# Side-chain swaps in a minibinder against a bacterial DUF1845 domain-containing protein

Target sequence: MKDTKKYDAQIIVNDIYLIVLWDKDYFNKGINDPRVSGKRVAEGLFSIEAFASNKREEHKLSSALARKLRPEISKRISETENQLRVSLEALTKELNDPIVKAVNVSLEKSEQYPVTIEKGKGTPLVNSFIRLFVILNEITKALKELHFKGVVERSEYKKREKIYAKPLRRLMNDLNLIIKNYHKHRKS

Starting minibinder: MSESRKGDTFEQATSRLLAYRSRAYELVDEVVAATGEDEEDLEDRYANADEEQLEEGIAELESRL

Modelled complex:
């Protein structure tokens, strides 16, 4: 029996690195971790979109600024998506090498971690941001396959995982800065 | 907290911080290439940095090259 969903979207990521990138407190509940997380960024993106749609006169300047920020944020997300897709394409080429492809492996999904967007919060910016985690998850799955096929050893797999995640980490930091400064400005 | 420059608009202050962050990331790439240090550890230093902290970090990174 399926549970009635209380989410606009749920994405399953299959690697500890990814769920920690989304929610740095996932395994360390109760510890205040100030590092930027995907969950925090997604909340901020929703907030920007909520202010952009606000038609109240007392919020006119905040709303206009949020509307100006949306295309800039969308552009940064799109640029990051392109970088991740290039990485995935390169990994797909490695997997399609005839010698690598000839070895069929059965990849068991041993880890399933939820990345969740609450009902009512699945706005276009939030959804485009969460898509980056989908693409990065495909990258990590491709890396795992290369590892199980003996193409890359474990230390190299972990190193490449961090390298491929770099555009998303840097985007998250930049978006957090934009969002933080927007709210500081609107409250002043 | 670090003061923004007097007279800055929101856009000017934010753009300057992003430019500082971008410069810091370029230097991190160069330092990692030279030293083999963990890139993520170096990046985390600047994730929540204000303008003063970024300026100091940039100078430090430059001194290592």
């Amino acid at each position: 029996m399926k549970d009635t969903k209380k989410y606009d979207a749920q994405i399953i990521v299959n690697d500890i690195y990814l769920i920690v990138l989304w929610d740095k407190d996932y395994f360390n509940k109760g510890i205040n971790d100030p590092r930027v997380s995907g969950k925090r960024v997604a909340e901020g993106l929703f907030s920007i979109e909520a202010f952009a749609s606000n038609k109240r006169e007392e919020h006119k300047l905040s709303s206009a600024l949020a509307r100006k920020l949306r295309p800039e944020i969308s552009k940064r997300i799109s640029e990051t998506e392109n970088q991740l897709r290039v990485s995935l394409e390169a990994l797909t080429k490695e997997l399609n090498d005839p010698i690598v492809k000839a070895v069929n492996v059965s990849l068991e999904k041993s880890e399933q971690y939820p990345v969740t967007i609450e009902k009512g919060k699945g706005t276009p910016l939030v959804n485009s941001f969460i898509r980056l985690f989908v693409i990065l998850n495909e990258i990590t799955k491709a890396l795992k396959e290369l590892h199980f096929k003996g193409v890359v050893e474990r230390s190299e797999y972990k190193k490449r995982e961090k390298i491929y995640a770099k555009p998303l980490r840097r985007l998250m930091n930049d978006l957090n800065l934009i969002i933080k400064n927007y709210h500081k400005h609107r409250k002043s | 907290m670090s003061e923004s420059r007097k007279g800055d608009t929101f856009e000017q202050a934010t753009s300057r911080l992003l430019a500082y962050r971008s410069r810091a990331y370029e230097l991190v790439d160069e330092v990692v290439a030279a030293t083999g240090e963990d890139e993520e550890d170096l990046e985390d230093r600047y994730a929540n940095a204000d303008e003063e902290q970024l300026e100091e970090g940039i100078a430090e990174l430059e001194s290592r090259l």

Nothing here is measured; all structures and effects on binding are computed predictions.

## Phe10Gln

Modeling suggests that, upon Phe10Gln, the binder loses affinity. In its first helix, Phe10 nestles among the target's Leu65, Leu69, Asn181, Tyr182 and His185, whereas glutamine reaches only His185. A polar amide presumably cannot replace the ring in this largely hydrophobic pocket, and Phe10 stays.

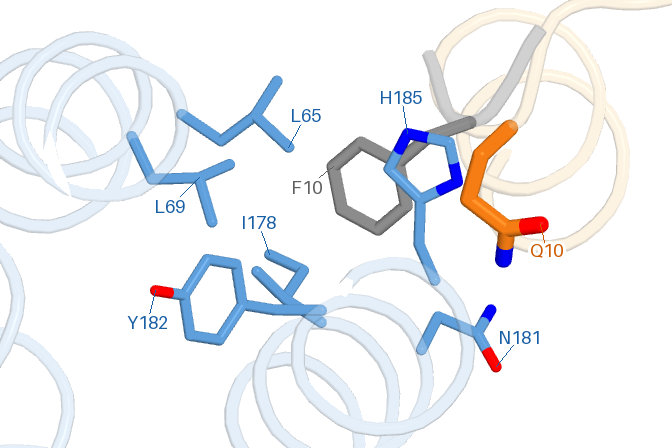
Phe10Gln (old side chain gray, new orange) with target Leu65, Leu69, Asn181, Tyr182 and His185 (blue). Here and below, any dashes link polar atoms that lie close in one sampled model; some don't hold up in repeat predictions, and the text doesn't count them.

## Asp38Leu

After Asp38Leu, the binder is predicted to bind more loosely. The loop aspartate forms a salt bridge with target Lys162, while leucine finds no lasting partner. The missing charge probably explains the decline, and the swap is dropped.

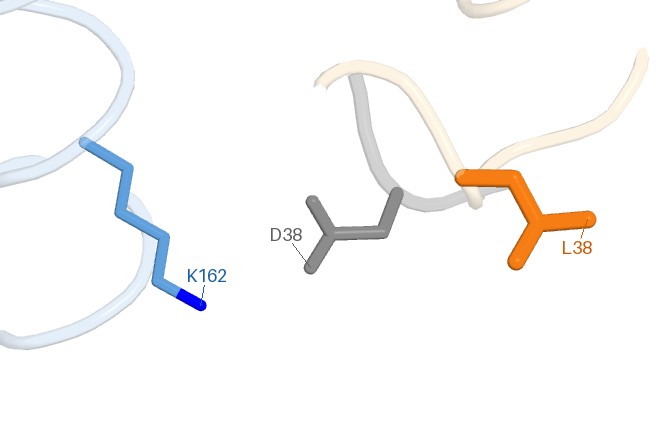
Asp38Leu beside target Lys162.

## Glu40Arg and Glu43Gln

Versus the running best, the Glu40Arg/Glu43Gln variant is predicted to be a far weaker binder. In the second helix, Glu40 hydrogen-bonds to target Tyr17, and Glu43 pairs with target Arg169 and Arg170. The variant cannot be placed reliably and is discarded. Removing two acids and adding a positive charge plausibly disfavors this basic surface, though neither swap is isolated.

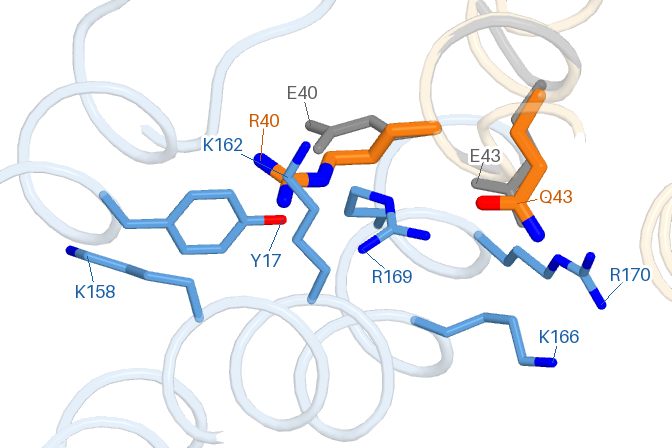
Glu40Arg and Glu43Gln, overlaid on the earlier pose, with target Tyr17, Lys162, Arg169 and Arg170.

## Glu11Leu

This step introduces Glu11Leu, and the predicted outcome is essentially no change. A salt bridge from the first helix to target Lys68 gives way to glancing contact with Lys68 and Leu69. The bridge appears dispensable, but without a gain Glu11 remains.

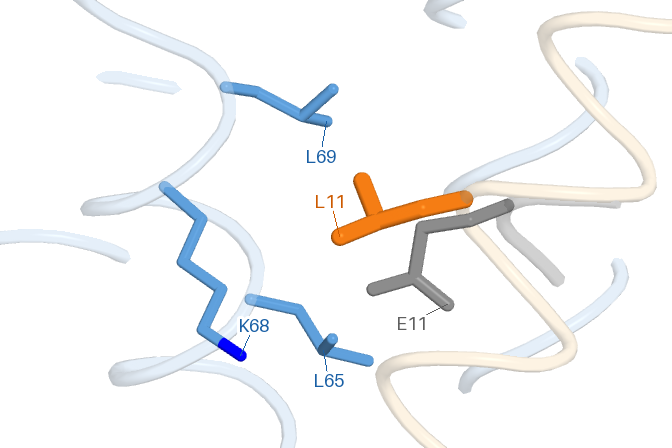
Glu11Leu near target Leu65, Lys68 and Leu69.

## Leu17Ala and Leu18Phe

After Leu17Ala and Leu18Phe, the computed affinity is about the same. Midway along the first helix, alanine still touches target Leu177, while phenylalanine keeps leucine's contacts with target Asp174, Leu177 and Ile178 and adds Arg76. The size changes may be harmless or may offset each other; neither is kept.

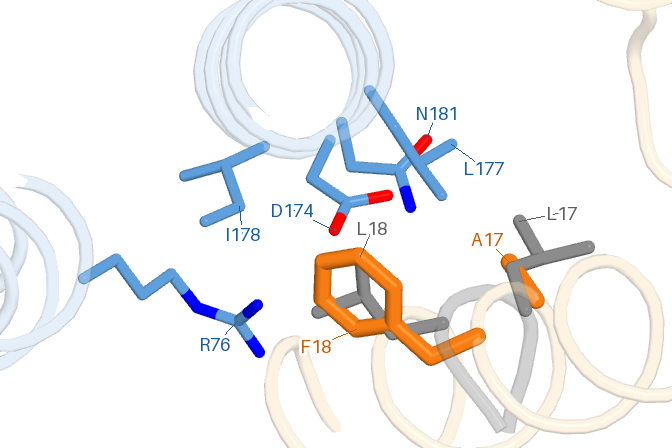
Leu17Ala and Leu18Phe with target Arg76, Asp174, Leu177, Ile178 and Asn181.

## Glu43Asp and Asn48Gln

Modeling suggests that, with Glu43Asp and Asn48Gln, the binder gains affinity. The shorter Asp43 preserves both salt bridges to target Arg169 and Arg170. In a loop, Gln48 retains a hydrogen bond to the backbone of target Pro34 but loses one to Asn176. Elsewhere, binder Glu40 gains a bridge to target Lys162, and target Arg170 exchanges a bridge with binder Glu39 for a backbone hydrogen bond with binder Tyr25. Neither swap can be credited alone, and both enter the running best.

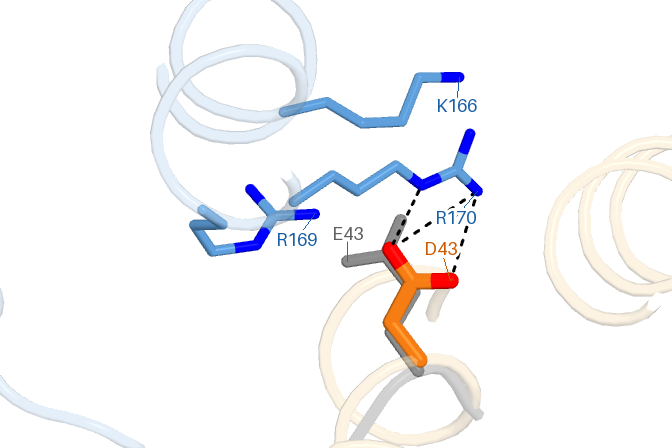
Glu43Asp with target Lys166, Arg169 and Arg170.

## Arg5Ser

After Arg5Ser, the binder is expected to bind as before. Neither side chain at this loop position holds a contact with the target, which fits the neutral result. Arg5 is retained.

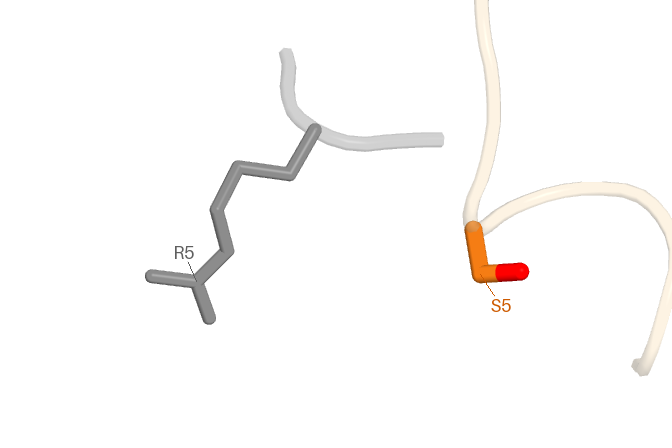
Arg5Ser, with the old binder overlaid on the new pose and no target residue near enough to draw.

## Asp29Tyr

Against the running best, the Asp29Tyr variant is predicted to be the weaker binder. Late in the first helix, Asp29 bridges target Lys166 and Arg170; tyrosine engages nothing steadily. These two positive charges seem to call for an acid, and Asp29 stays.

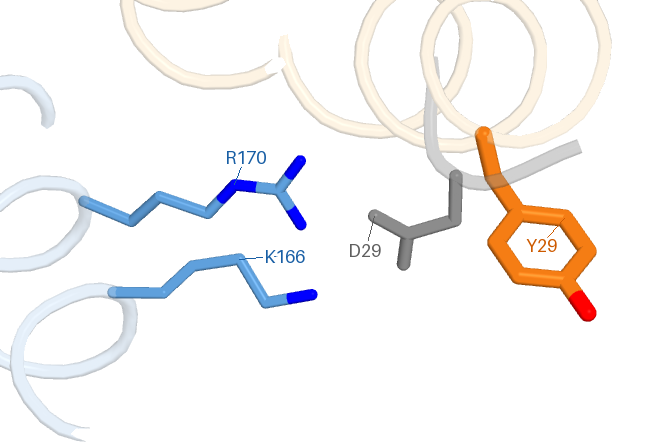
Asp29Tyr opposite target Lys166 and Arg170.

## Leu18Lys and Asp44Thr

The binder receives Leu18Lys and Asp44Thr, and the modelled outcome is a decline. Lys18 pairs with target Glu72, but lies near the like-charged Arg76 and gives up packing against Asp174, Leu177 and Ile178. In the second helix, Thr44 touches target Pro34 and Arg35 without aspartate's salt bridge to the latter. Either swap could be responsible, and both are dropped.

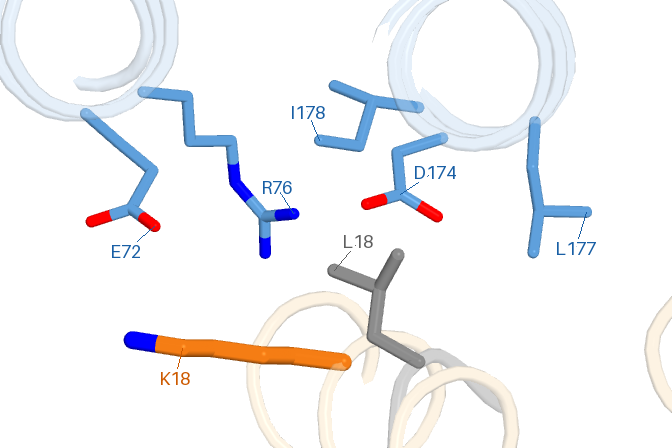
Leu18Lys among target Glu72, Arg76, Asp174, Leu177 and Ile178.

## Leu17Gln

After Leu17Gln, the predicted affinity is higher. Where leucine rests against target Leu177, glutamine hydrogen-bonds to target Asn181. The position apparently borders the hydrophobic patch, where an amide can find a polar partner. Gln17 joins the running best.

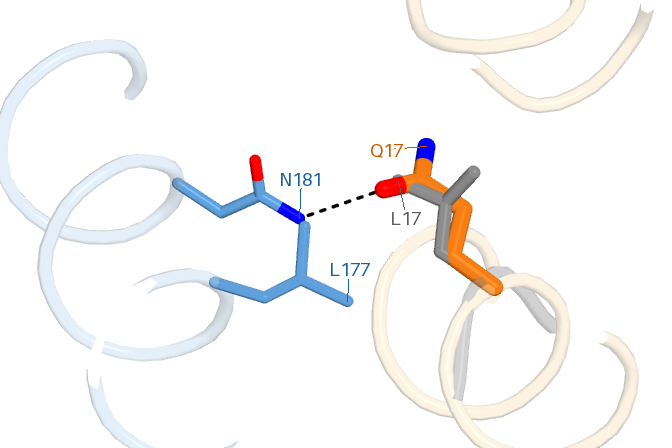
Leu17Gln with target Leu177 and Asn181.

## Glu11Phe

Modeling suggests that, upon Glu11Phe, the binder roughly retains its affinity. The ring lies against target Leu65, Lys68 and Leu69, replacing the salt bridge to Lys68. Nonpolar contact seems to serve about as well as charge here, and the swap is not adopted.

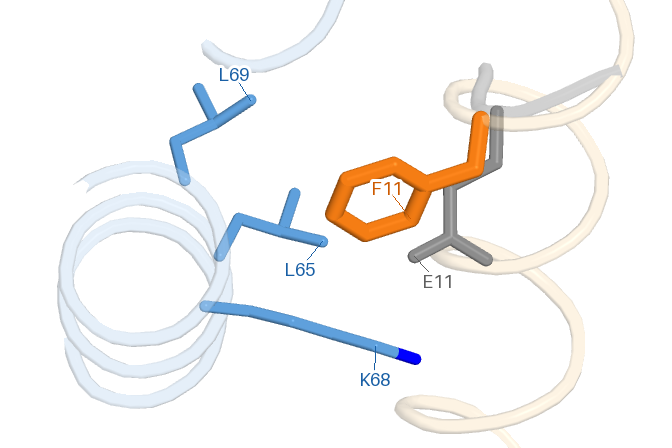
Glu11Phe against target Leu65, Lys68 and Leu69.

## Thr14Met and Glu40Trp

After Thr14Met and Glu40Trp, the binder is expected to bind more loosely. In the first helix, Met14 touches target Ile178 and Asn181 but lacks threonine's hydrogen bond to Asn181. Trp40 spreads over target Tyr17, Leu21, Arg35 and Arg169, forfeiting the hydrogen bond to Tyr17 and bridges to Lys162 and Arg169. Added bulk apparently fails to repay the polar losses, though each swap's share is unknown. Neither is kept.

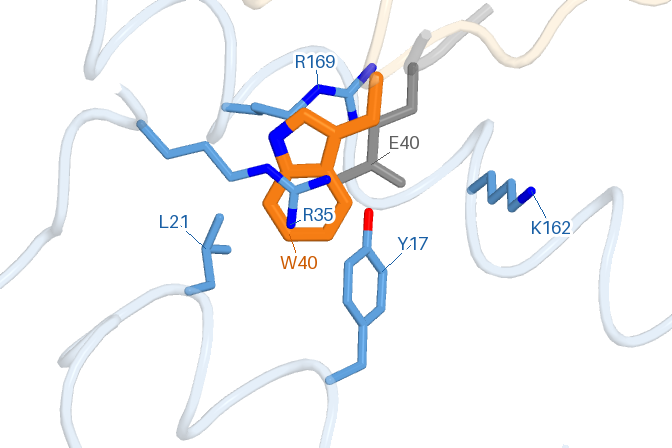
Glu40Trp with target Tyr17, Leu21, Arg35, Lys162 and Arg169.

## Leu18Glu and Ala47Glu

Versus the running best, the Leu18Glu/Ala47Glu variant is computed to be much the weaker binder. Beforehand, Leu18 sits against target Arg76, Asp174, Leu177 and Ile178, while the binder's loop residue Ala47 only grazes target Asn173. No dependable complex emerges for the variant, which is set aside. An acid beside Asp174 and two hydrophobic side chains is plausibly costly, but Ala47Glu may contribute.

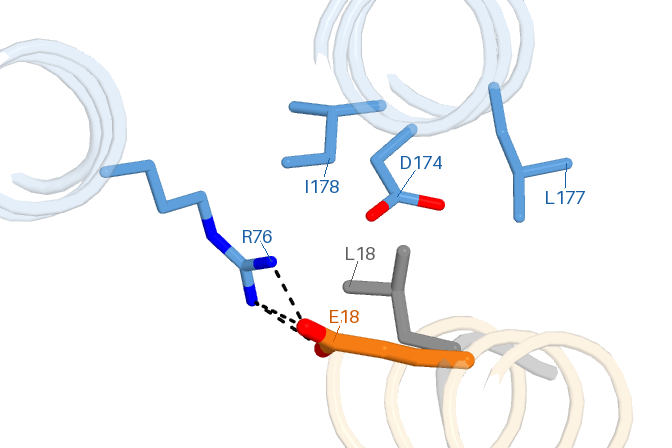
Leu18Glu with target Arg76, Asp174, Leu177 and Ile178.

## Glu11Leu in a new background

Glu11Leu is now made in the updated running best, and predicted binding is about unchanged. Leucine trades the bridge to target Lys68 for packing against target Leu65, further suggesting a tolerant position. Glu11 remains.

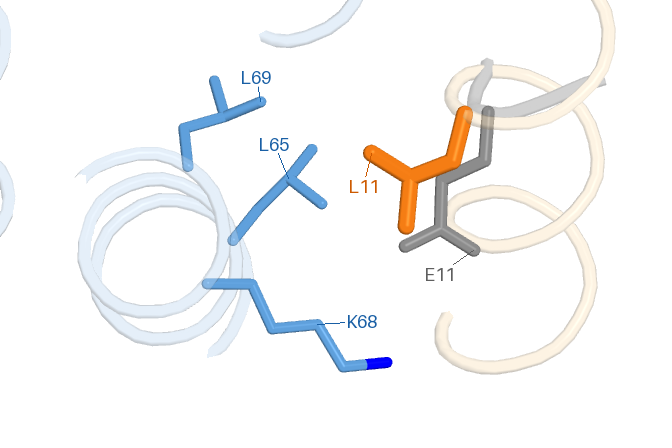
Glu11Leu beside target Leu65, Lys68 and Leu69.

## Val32Ala

After Val32Ala, the modelled affinity is higher. Neither residue at this first-helix position makes lasting contact with the target, so direct contacts do not explain the gain. Binder Tyr25 acquires hydrogen bonds to target Asp174 and the backbone of Arg170, perhaps because the smaller side chain lets the helix settle differently. Ala32 is carried forward.

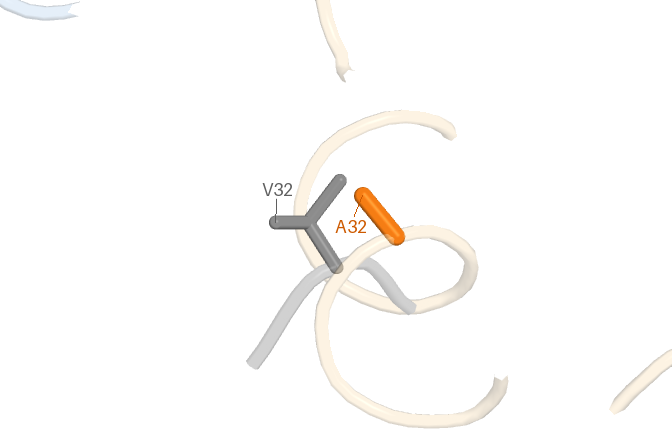
Val32Ala, with no target residue close enough to show.

## Gln48His and Asp50Asn

Modeling suggests that Gln48His with Asp50Asn costs the binder affinity. His48 keeps the hydrogen bond to the backbone of target Pro34 but leans on that proline instead of Val36. Binder loop position 50 has no steady target contact in either form. Binder Tyr25 exchanges its bonds to target Arg170 and Asp174 for one to Asn173, which may matter, but the cause is unresolved. The pair is dropped.

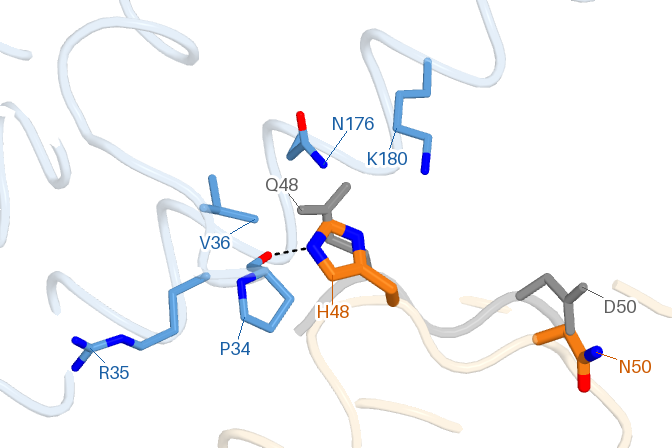
Gln48His and Asp50Asn with target Pro34, Arg35, Val36, Asn176 and Lys180.

## Ser22Glu and Gln48Asn

After Ser22Glu and Gln48Asn, the binder is predicted to bind much as before. Position 22, in its first helix, has no stable target partner either way. Asn48 keeps the bond to target Pro34 and trades contact with Val36 for a hydrogen bond to Asn176, seemingly an even exchange. The running best stands.

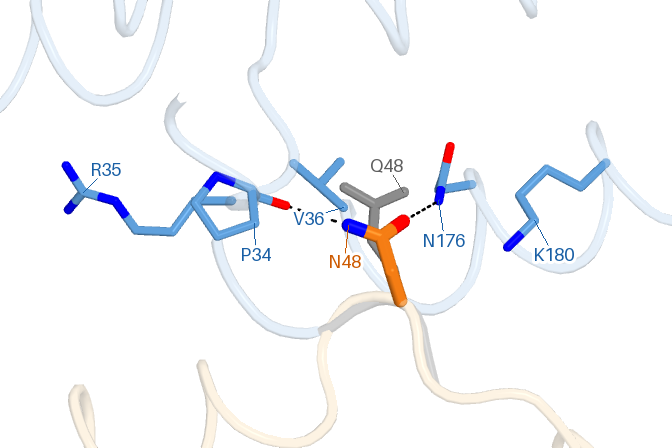
Gln48Asn with target Pro34, Arg35, Val36, Asn176 and Lys180.

## Leu17Gln, Val32Ala, Glu43Asp and Asn48Gln together

The best design overall carries these four swaps and is predicted to bind far better than the start, with a confidently modelled interface.

Final sequence: MSESRKGDTFEQATSRQLAYRSRAYELVDEVAAATGEDEEDLDDRYAQADEEQLEEGIAELESRL

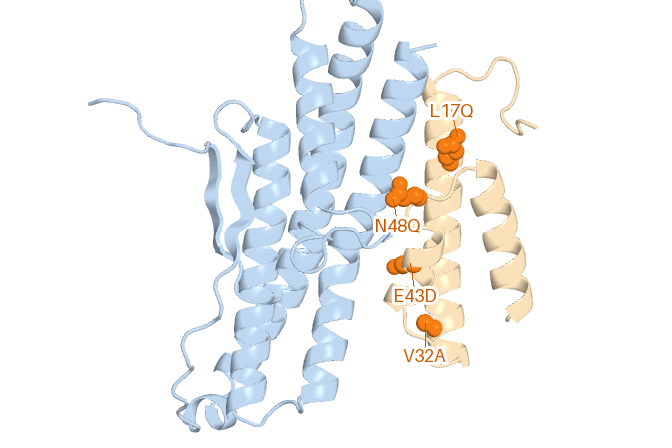
The final complex, with the target pale blue, the binder pale orange and side chains differing from the start as orange spheres.

The predictions favor a binder that pairs hydrophobic anchors with an acidic flank. Binder Phe10 fills the pocket around target Leu65, Leu69 and Tyr182, and a nonpolar residue at binder position 18 covers target Leu177 and Ile178. Between them, binder Thr14 and Gln17 offer hydrogen bonds to target Asn181. Further along, binder Tyr25 bonds to target Asp174, while acids at binder positions 29, 38, 39, 40 and 43 meet target Lys162, Lys166, Arg169 and Arg170. On the binder, alanine is preferred to valine at 32, either amide seems to suit 48, and position 11 accepts acidic or hydrophobic side chains.

The predictions disfavor a polar replacement for binder Phe10 and the loss of the acids at 29 or 38. On the less certain evidence of paired swaps, they also argue against either charge at 18 and against giving up the acids at 40 and 43.